Side-chain chemistry of a nanobody facing an acidic, hydroxyl-lined surface on a Peptidase A2 domain protein

An acidic protein surface poses a chemical problem for a binder. Carboxylates crowd this site, with threonine and serine hydroxyls between them, a little nonpolar and aromatic surface, and a lysine and a histidine at the edges. A binder has to balance charge, hydrogen bonding and nonpolar contact across all of it. The target is the Peptidase A2 domain-containing protein from candidate division MSBL1, and the binder is a nanobody, a single antibody domain with three variable loops (CDR1 to CDR3). All structures and binding outcomes below are computed; none is an experimental measurement.

Target sequence: MDYDKDYFSKKPAPFLEVEISDPKSIQTTSEDAILDSGSFISTIPPHIAEELPLTIRGNPIPIYGELKETVYVCLSFLEFSFYKRIALWKLPKGHAVIGRDILNELKVVLDGKNFNFEIIDC

Starting nanobody sequence: QVQLQESGGGLVQPGGSLRLSCAASGSIISSYLTGWYRQPPGKQREWVATIRRDGSTAYADSVKGRFAISRDNAKNTVYLQMNDLKPEDTAVYYCNANRRGDRSWGQGTQVTVSS

Residues are numbered sequentially along each chain shown, not by an antibody scheme. The starting nanobody has no reliable modelled complex, so its contacts are unknown. It is the first template, and each step is compared with the template standing at that point.

Step 1 combines Leu33→Ile in CDR1, Arg53→Lys in CDR2 and Asp102→Trp in CDR3. The triple mutant is a poorer predicted binder, and the template stays. Leu33→Ile only reshapes a nonpolar side chain and Arg53→Lys keeps a positive charge, whereas Asp102→Trp replaces a negative charge with a large aromatic ring. That last change is the most drastic, but neither design has a dependable pose, so the contacts cannot show which mutation matters.

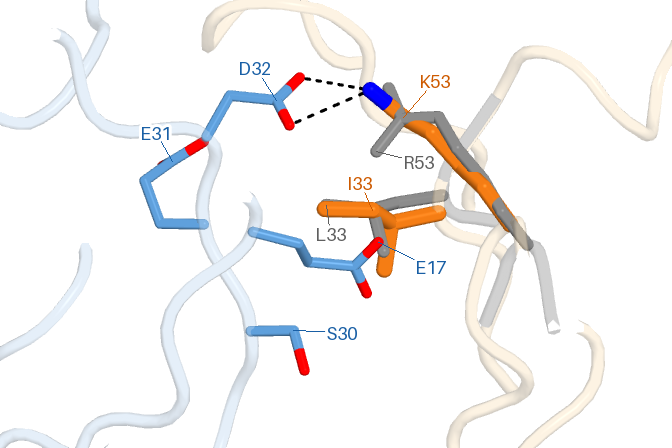
Leu33→Ile and Arg53→Lys on the binder, with the old side chains in gray, the new ones in orange and target residues Glu17, Ser30, Glu31 and Asp32 in blue. The close-ups each come from a single predicted structure, whose polar contacts are dashed; only those that persist from model to model count as bonds in the text.

Step 2 tests Leu33→Met in CDR1 with Arg100→Tyr and Arg103→Lys in CDR3. Predicted affinity decreases, and the template is kept. Arg100→Tyr removes a positive charge, which may be a disadvantage beside an acidic surface; Arg103→Lys preserves one, and Met remains nonpolar. No trustworthy interface exists before or after, so this is only a suggestion.

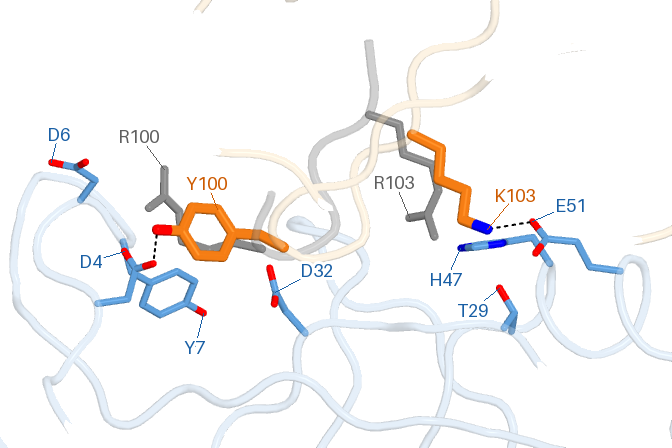
Arg100→Tyr and Arg103→Lys on the binder, with target residues including Asp4, Asp6, Asp32, His47 and Glu51.

Step 3 joins Leu33→Val in CDR1 to Gly101→Lys and Asp102→Asn in CDR3. This set is computed to be unfavorable, and the template again stands. Val is a smaller nonpolar residue than Leu, Lys adds bulk and charge where there was no side chain, and Asn removes the charge of Asp. The effects cannot be separated, and there are still no firm contacts from which to explain the result.

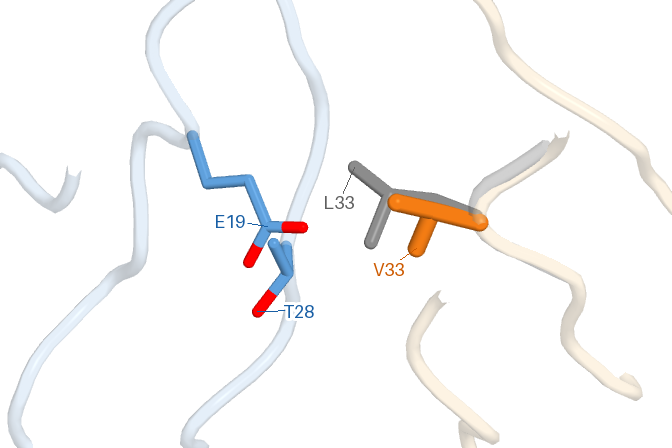
Leu33→Val, with the old binder laid onto the new pose and target residues Glu19 and Thr28 drawn.

Step 4 pairs Leu33→Ile in CDR1 with Asn98→Arg in CDR3. The double mutant is a better predicted binder and becomes the template. It also has a confident modelled interface, the first in the series. Ile33 packs against the target's Glu17, Ser30 and Glu31. Arg98 forms salt bridges with Glu31 and Glu51, and its side chain hydrogen-bonds to Thr29 and to the backbone of Ser30. A positive charge placed between two acids probably helps, though the two mutations arrive together and cannot be credited separately.

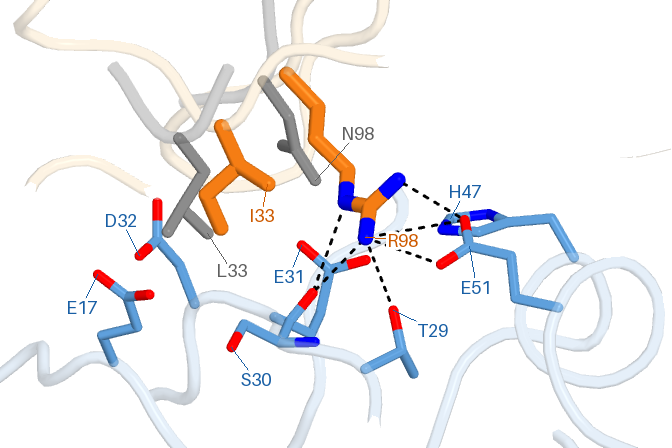
Leu33→Ile and Asn98→Arg on the binder, with target residues including Glu17, Thr29, Ser30, Glu31 and Glu51.

Step 5 changes three CDR3 positions: Arg98→Asn, Arg100→Gly and Gly101→Ala. The variant is predicted to bind far more weakly, so the template is unchanged. In that template, Arg98 makes the contacts just described, while Arg100 forms salt bridges with the target's Asp4 and Asp6, packs on both, and hydrogen-bonds to Asp32 through its own backbone. Gly101 lies near Lys93, Gly94 and His95 with only slight contact. Losing two positive charges opposite acids is a likely cause, but the variant has no reliable pose to confirm it.

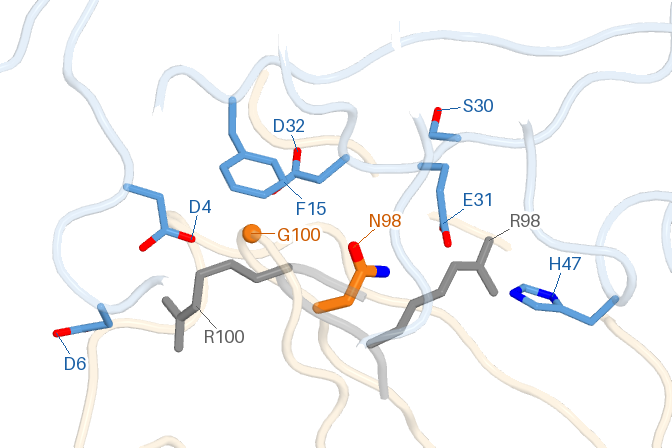
Arg100→Gly and Arg98→Asn on the binder, with target residues including Asp4, Asp6, Glu31 and Asp32.

Step 6 makes Arg52→Asn in CDR2 together with Arg98→Asn in CDR3. Predicted affinity falls sharply, and the template remains. Arg52 hydrogen-bonds to the target's Thr28 and Ser30 and packs on Ser30, while Arg98 serves Thr29, Ser30, Glu31 and Glu51. Asn can still hydrogen-bond, but it is shorter and uncharged, so it probably cannot replace either arginine fully. How much each position contributes is unresolved.

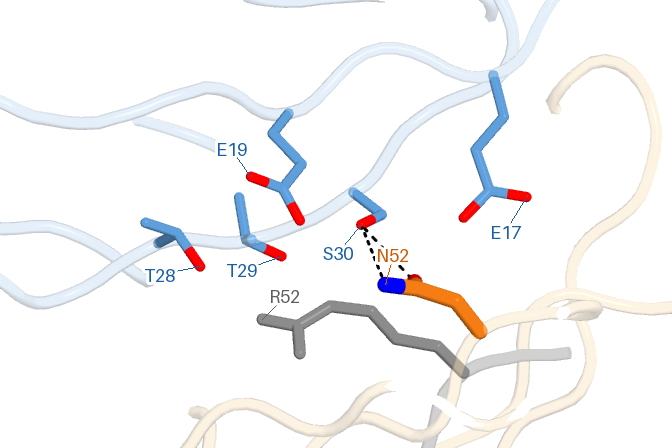
Arg52→Asn on the binder, with target residues Glu17, Glu19, Thr28, Thr29 and Ser30.

Step 7 combines Tyr59→Phe in CDR2 with Gly101→Pro in CDR3. The pair ranks lower in predicted affinity, and the template is not replaced. Tyr59 has only marginal contact with the target's Gln27, and Gly101 has similarly light contact with Lys93, Gly94 and His95. These weak contacts do not explain the drop. One possibility is that proline, which is more rigid than glycine, disturbs the CDR3 loop.

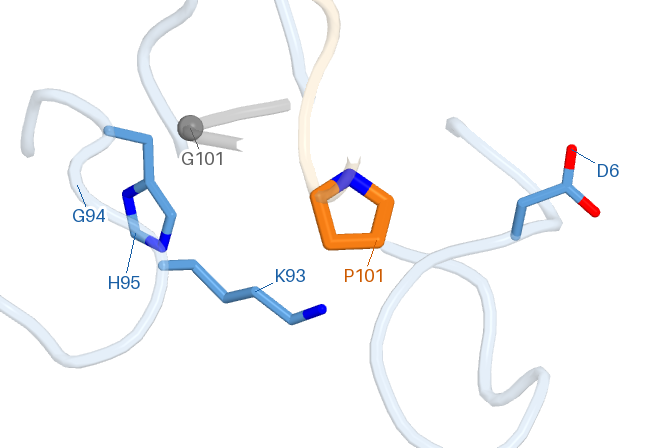
Gly101→Pro, with the variant laid onto the earlier design's pose and target residues Asp6, Lys93, Gly94 and His95 drawn.

Step 8 brings together Ile33→Lys in CDR1 and Arg52→Leu in CDR2. The result is a poorer predicted binder, and the template carries on. The mutations swap character: a nonpolar residue packed on the target's Glu17, Ser30 and Glu31 becomes charged, while an arginine that hydrogen-bonds to Thr28 and Ser30 becomes nonpolar. Leu cannot make those side-chain hydrogen bonds, which may account for part of the loss. Lys33 might have been expected to suit the nearby acids, but this pair does not test it alone.

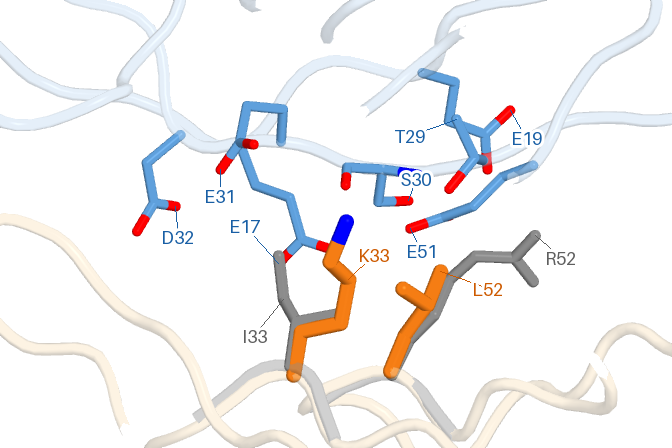
Ile33→Lys and Arg52→Leu, with the variant laid onto the earlier design's pose and target residues including Glu17, Glu19, Ser30 and Glu31 drawn.

Step 9 couples Ile33→Val in CDR1 with Arg100→Tyr in CDR3. Predicted affinity decreases by a large margin, so the template is retained. Val keeps the nonpolar character of position 33 but is smaller. Tyr has no positive charge with which to keep Arg100's salt bridges to the target's Asp4 and Asp6, and that loss is a plausible contributor. The mutant pose is not dependable, so any new contacts remain unknown.

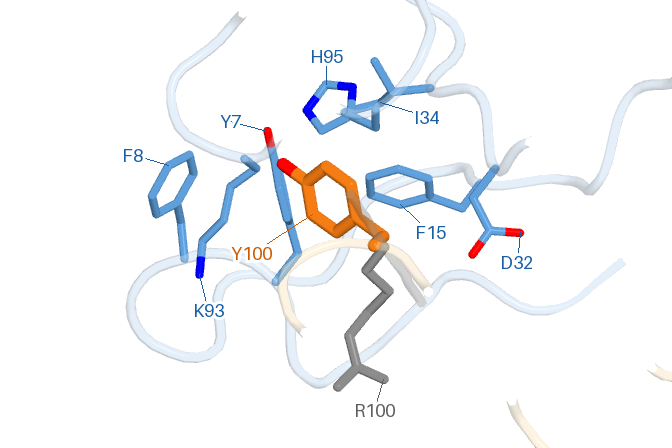
Arg100→Tyr, with the variant laid onto the earlier design's pose and target residues including Tyr7, Phe15, Asp32 and Lys93 drawn.

Step 10 applies Arg52→Ser in CDR2 with Gly101→Tyr and Asp102→Ser in CDR3. This combination is computed to be strongly unfavorable, and the template stays in place. Arg52 contacts the target's Thr28 and Ser30, Gly101 only grazes the Lys93 to His95 stretch, and Asp102 packs on Lys93 and forms a salt bridge with it. Ser at position 102 cannot supply the negative charge that lysine attracts, one likely cost among three changes.

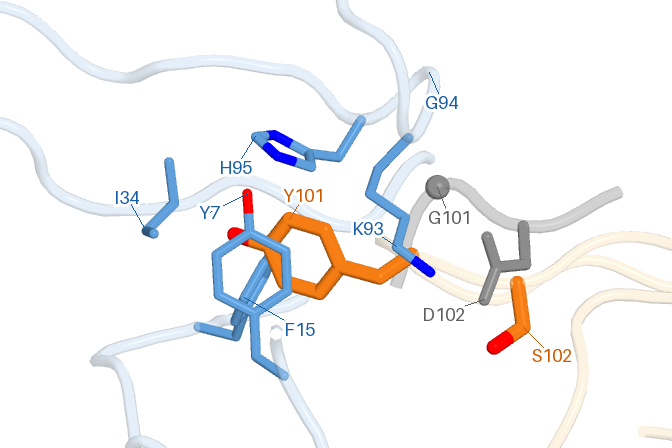
Gly101→Tyr and Asp102→Ser, with the variant laid onto the earlier design's pose and target residues including Lys93, Gly94 and His95 drawn.

Step 11 pairs Ile33→Leu in CDR1 with Arg98→Leu in CDR3. The variant is a much poorer predicted binder, and the template holds. Position 33 returns to its starting residue and stays nonpolar. At position 98, an arginine that had salt bridges with the target's Glu31 and Glu51 and hydrogen bonds at Thr29 and Ser30 gives way to a side chain capable of neither. That is the likelier source of the loss, though Leu33 is not excluded.

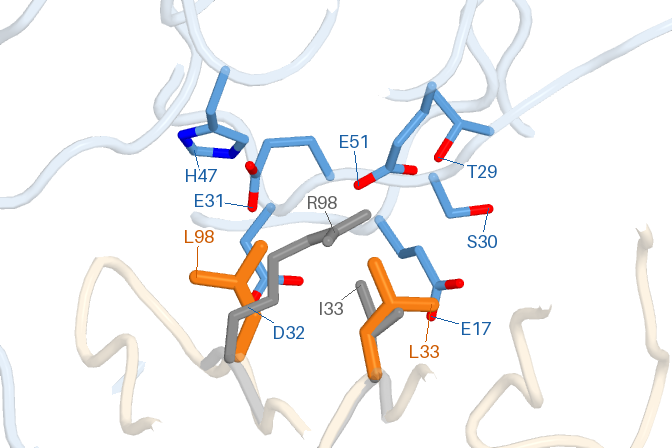
Arg98→Leu and Ile33→Leu, with the variant laid onto the earlier design's pose and target residues including Glu17, Ser30, Glu31 and Glu51 drawn.

Step 12 combines Thr50→Ile in CDR2 with Arg100→Asn in CDR3. The pair is predicted to bind far more tightly and becomes the template. Thr50 had only slight contact with the target's Glu51; Ile50 packs on Thr29. Asn100 hydrogen-bonds to Asp4, packs on Asp4, Tyr7 and Phe15, and keeps the backbone hydrogen bond to Asp32. The salt bridges of Arg100 are gone, but neighboring Arg99 now forms one with Asp6, which may partly compensate. The gain belongs to the pair.

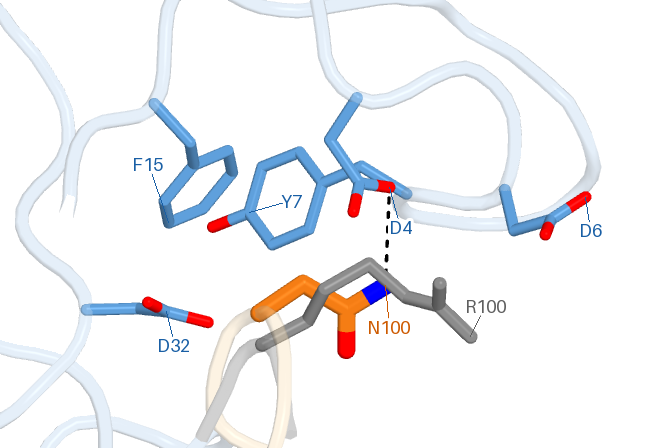
Arg100→Asn on the binder, with target residues Asp4, Asp6, Tyr7, Phe15 and Asp32.

Step 13 joins Ile33→Ser in CDR1 to Arg99→Lys in CDR3. Predicted affinity drops steeply, and the template is untouched. Ile33 packs on the target's Glu17, Ser30 and Glu31, and Arg99 forms the salt bridge with Asp6. Lys keeps the positive charge, whereas Ser gives up nonpolar surface, so the change at position 33 may weigh more. Without a reliable mutant pose, this remains a guess.

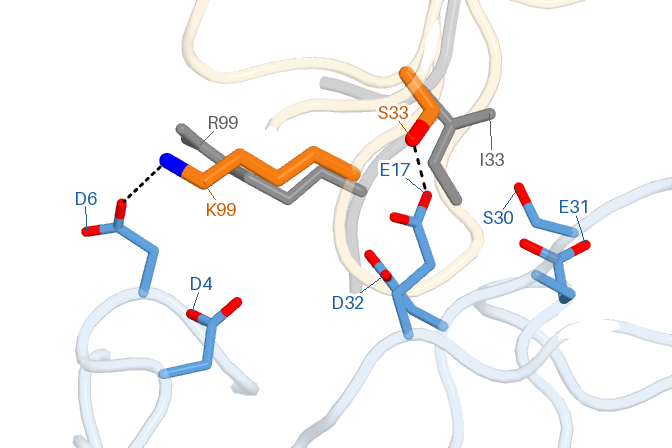
Ile33→Ser and Arg99→Lys on the binder, with target residues including Asp6, Glu17, Ser30 and Glu31.

Step 14 tests Arg53→Lys in CDR2 alongside Arg99→Trp in CDR3. The double mutant ranks far lower in predicted affinity, and the template survives. Arg53 forms salt bridges with the target's Glu17 and Asp32, and Lys could in principle still do so. Trp, being uncharged, cannot maintain the salt bridge from position 99 to Asp6, which is a reasonable but unisolated explanation.

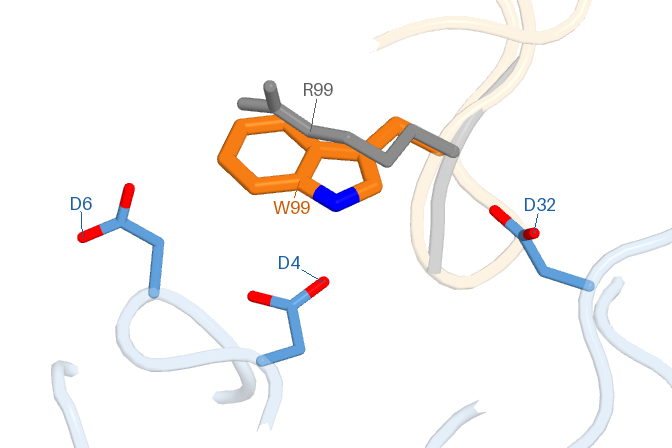
Arg99→Trp on the binder, with target residues Asp4, Asp6 and Asp32.

Step 15 makes Asp54→Ser and Ala58→Ser in CDR2 with Asn100→Arg in CDR3. The triple mutant is a better predicted binder and becomes the template. Position 54 has no lasting target contact before or after. Ala58 only brushed the target's Thr28, while the side chain of Ser58 hydrogen-bonds to both the side chain and the backbone of that residue. Arg100 regains a salt bridge with Asp4, packs on Asp4, Asp6 and Tyr7, and keeps its backbone hydrogen bond to Asp32. In exchange, Arg99 loses its salt bridge with Asp6 and Arg103 its hydrogen bond to His47. The added hydroxyl at position 58 probably helps, but the three changes share the credit.

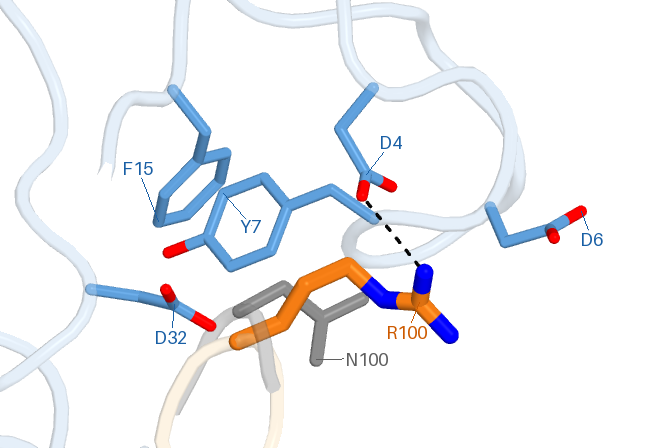
Asn100→Arg on the binder, with target residues Asp4, Asp6, Tyr7, Phe15 and Asp32.

Step 16 combines Ser58→Asn in CDR2 with Arg98→Lys and Arg100→Lys in CDR3. The set is predicted to bind more weakly, and the template is kept. Asn58 preserves both hydrogen bonds to the target's Thr28. Lys98 keeps its salt bridges with Glu31 and Glu51 but loses the hydrogen bond to Thr29; Lys100 keeps Asp4 but no longer packs on Asp6 or Tyr7. Several contacts appear elsewhere, including a salt bridge from Arg103 to Glu50, so the contacts do not fully explain the decline. Lysine's smaller polar group may serve this mixed surface less well than arginine's.

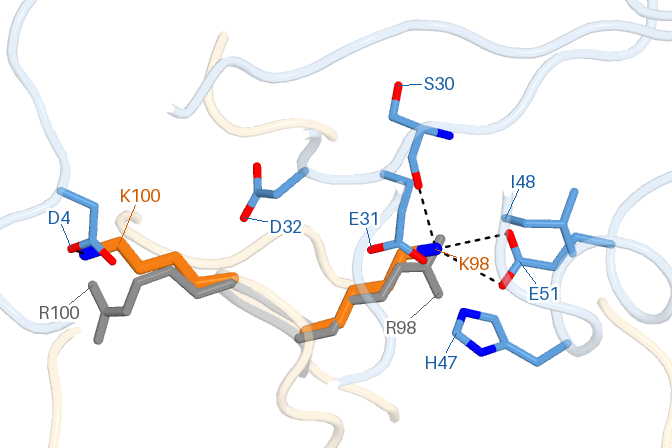
Arg100→Lys and Arg98→Lys on the binder, with target residues including Asp4, Ser30, Glu31, Asp32 and Glu51.

The best predicted binder is therefore the template from step 15, which ranks far above the starting nanobody. It carries Leu33→Ile, Thr50→Ile, Asp54→Ser, Ala58→Ser and Asn98→Arg, with position 100 back to its original arginine.

Final nanobody sequence: QVQLQESGGGLVQPGGSLRLSCAASGSIISSYITGWYRQPPGKQREWVAIIRRSGSTSYADSVKGRFAISRDNAKNTVYLQMNDLKPEDTAVYYCNARRRGDRSWGQGTQVTVSS

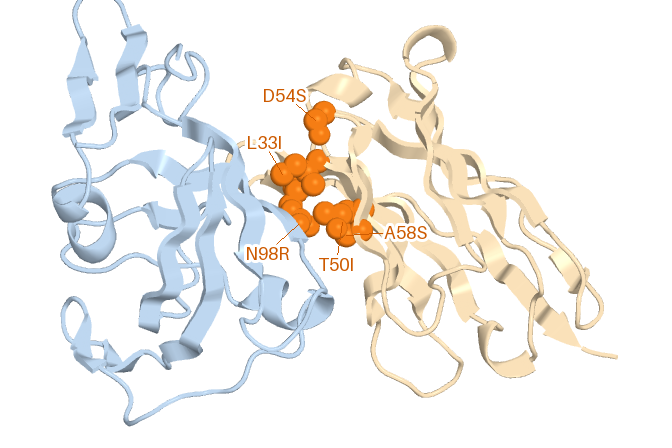
The whole final complex, with the target in pale blue, the binder in pale orange and the side chains that differ from the start as orange spheres.

For this target, the predictions favor arginines set among the acids and hydroxyls. Arg98 reaches Glu31, Glu51, Thr29 and Ser30; Arg52 reaches Glu19, Thr28 and Ser30; Arg53 pairs with Glu17 and Asp32. Every replacement tried at these three positions, once the interface is modelled, falls in a losing set, including lysine at 98 and 53, so charge alone may not be enough. None was tested by itself. Position 100 is more tolerant: both Arg and Asn occur in improved designs, while Gly, Tyr and Lys occur only in losing ones.

Between the charges, the predictions favor compact nonpolar side chains at 33 and 50, where Ile packs on Glu17, Ser30 and Glu31 and on Thr29 respectively, and a small hydrogen-bonding residue at 58 facing Thr28. At the Lys93 edge, an acid at 102 matches the lysine, and Gly101, whose backbone hydrogen-bonds to that of Gly94, is best left alone. The framework also contributes, with Tyr37 and Trp47 at Glu51 and Arg45 pairing with Glu50. What to avoid, on this evidence, is removing positive charge opposite the acids, removing the negative charge opposite Lys93, or adding a side chain at 101, with the caution that these changes were always tested in company.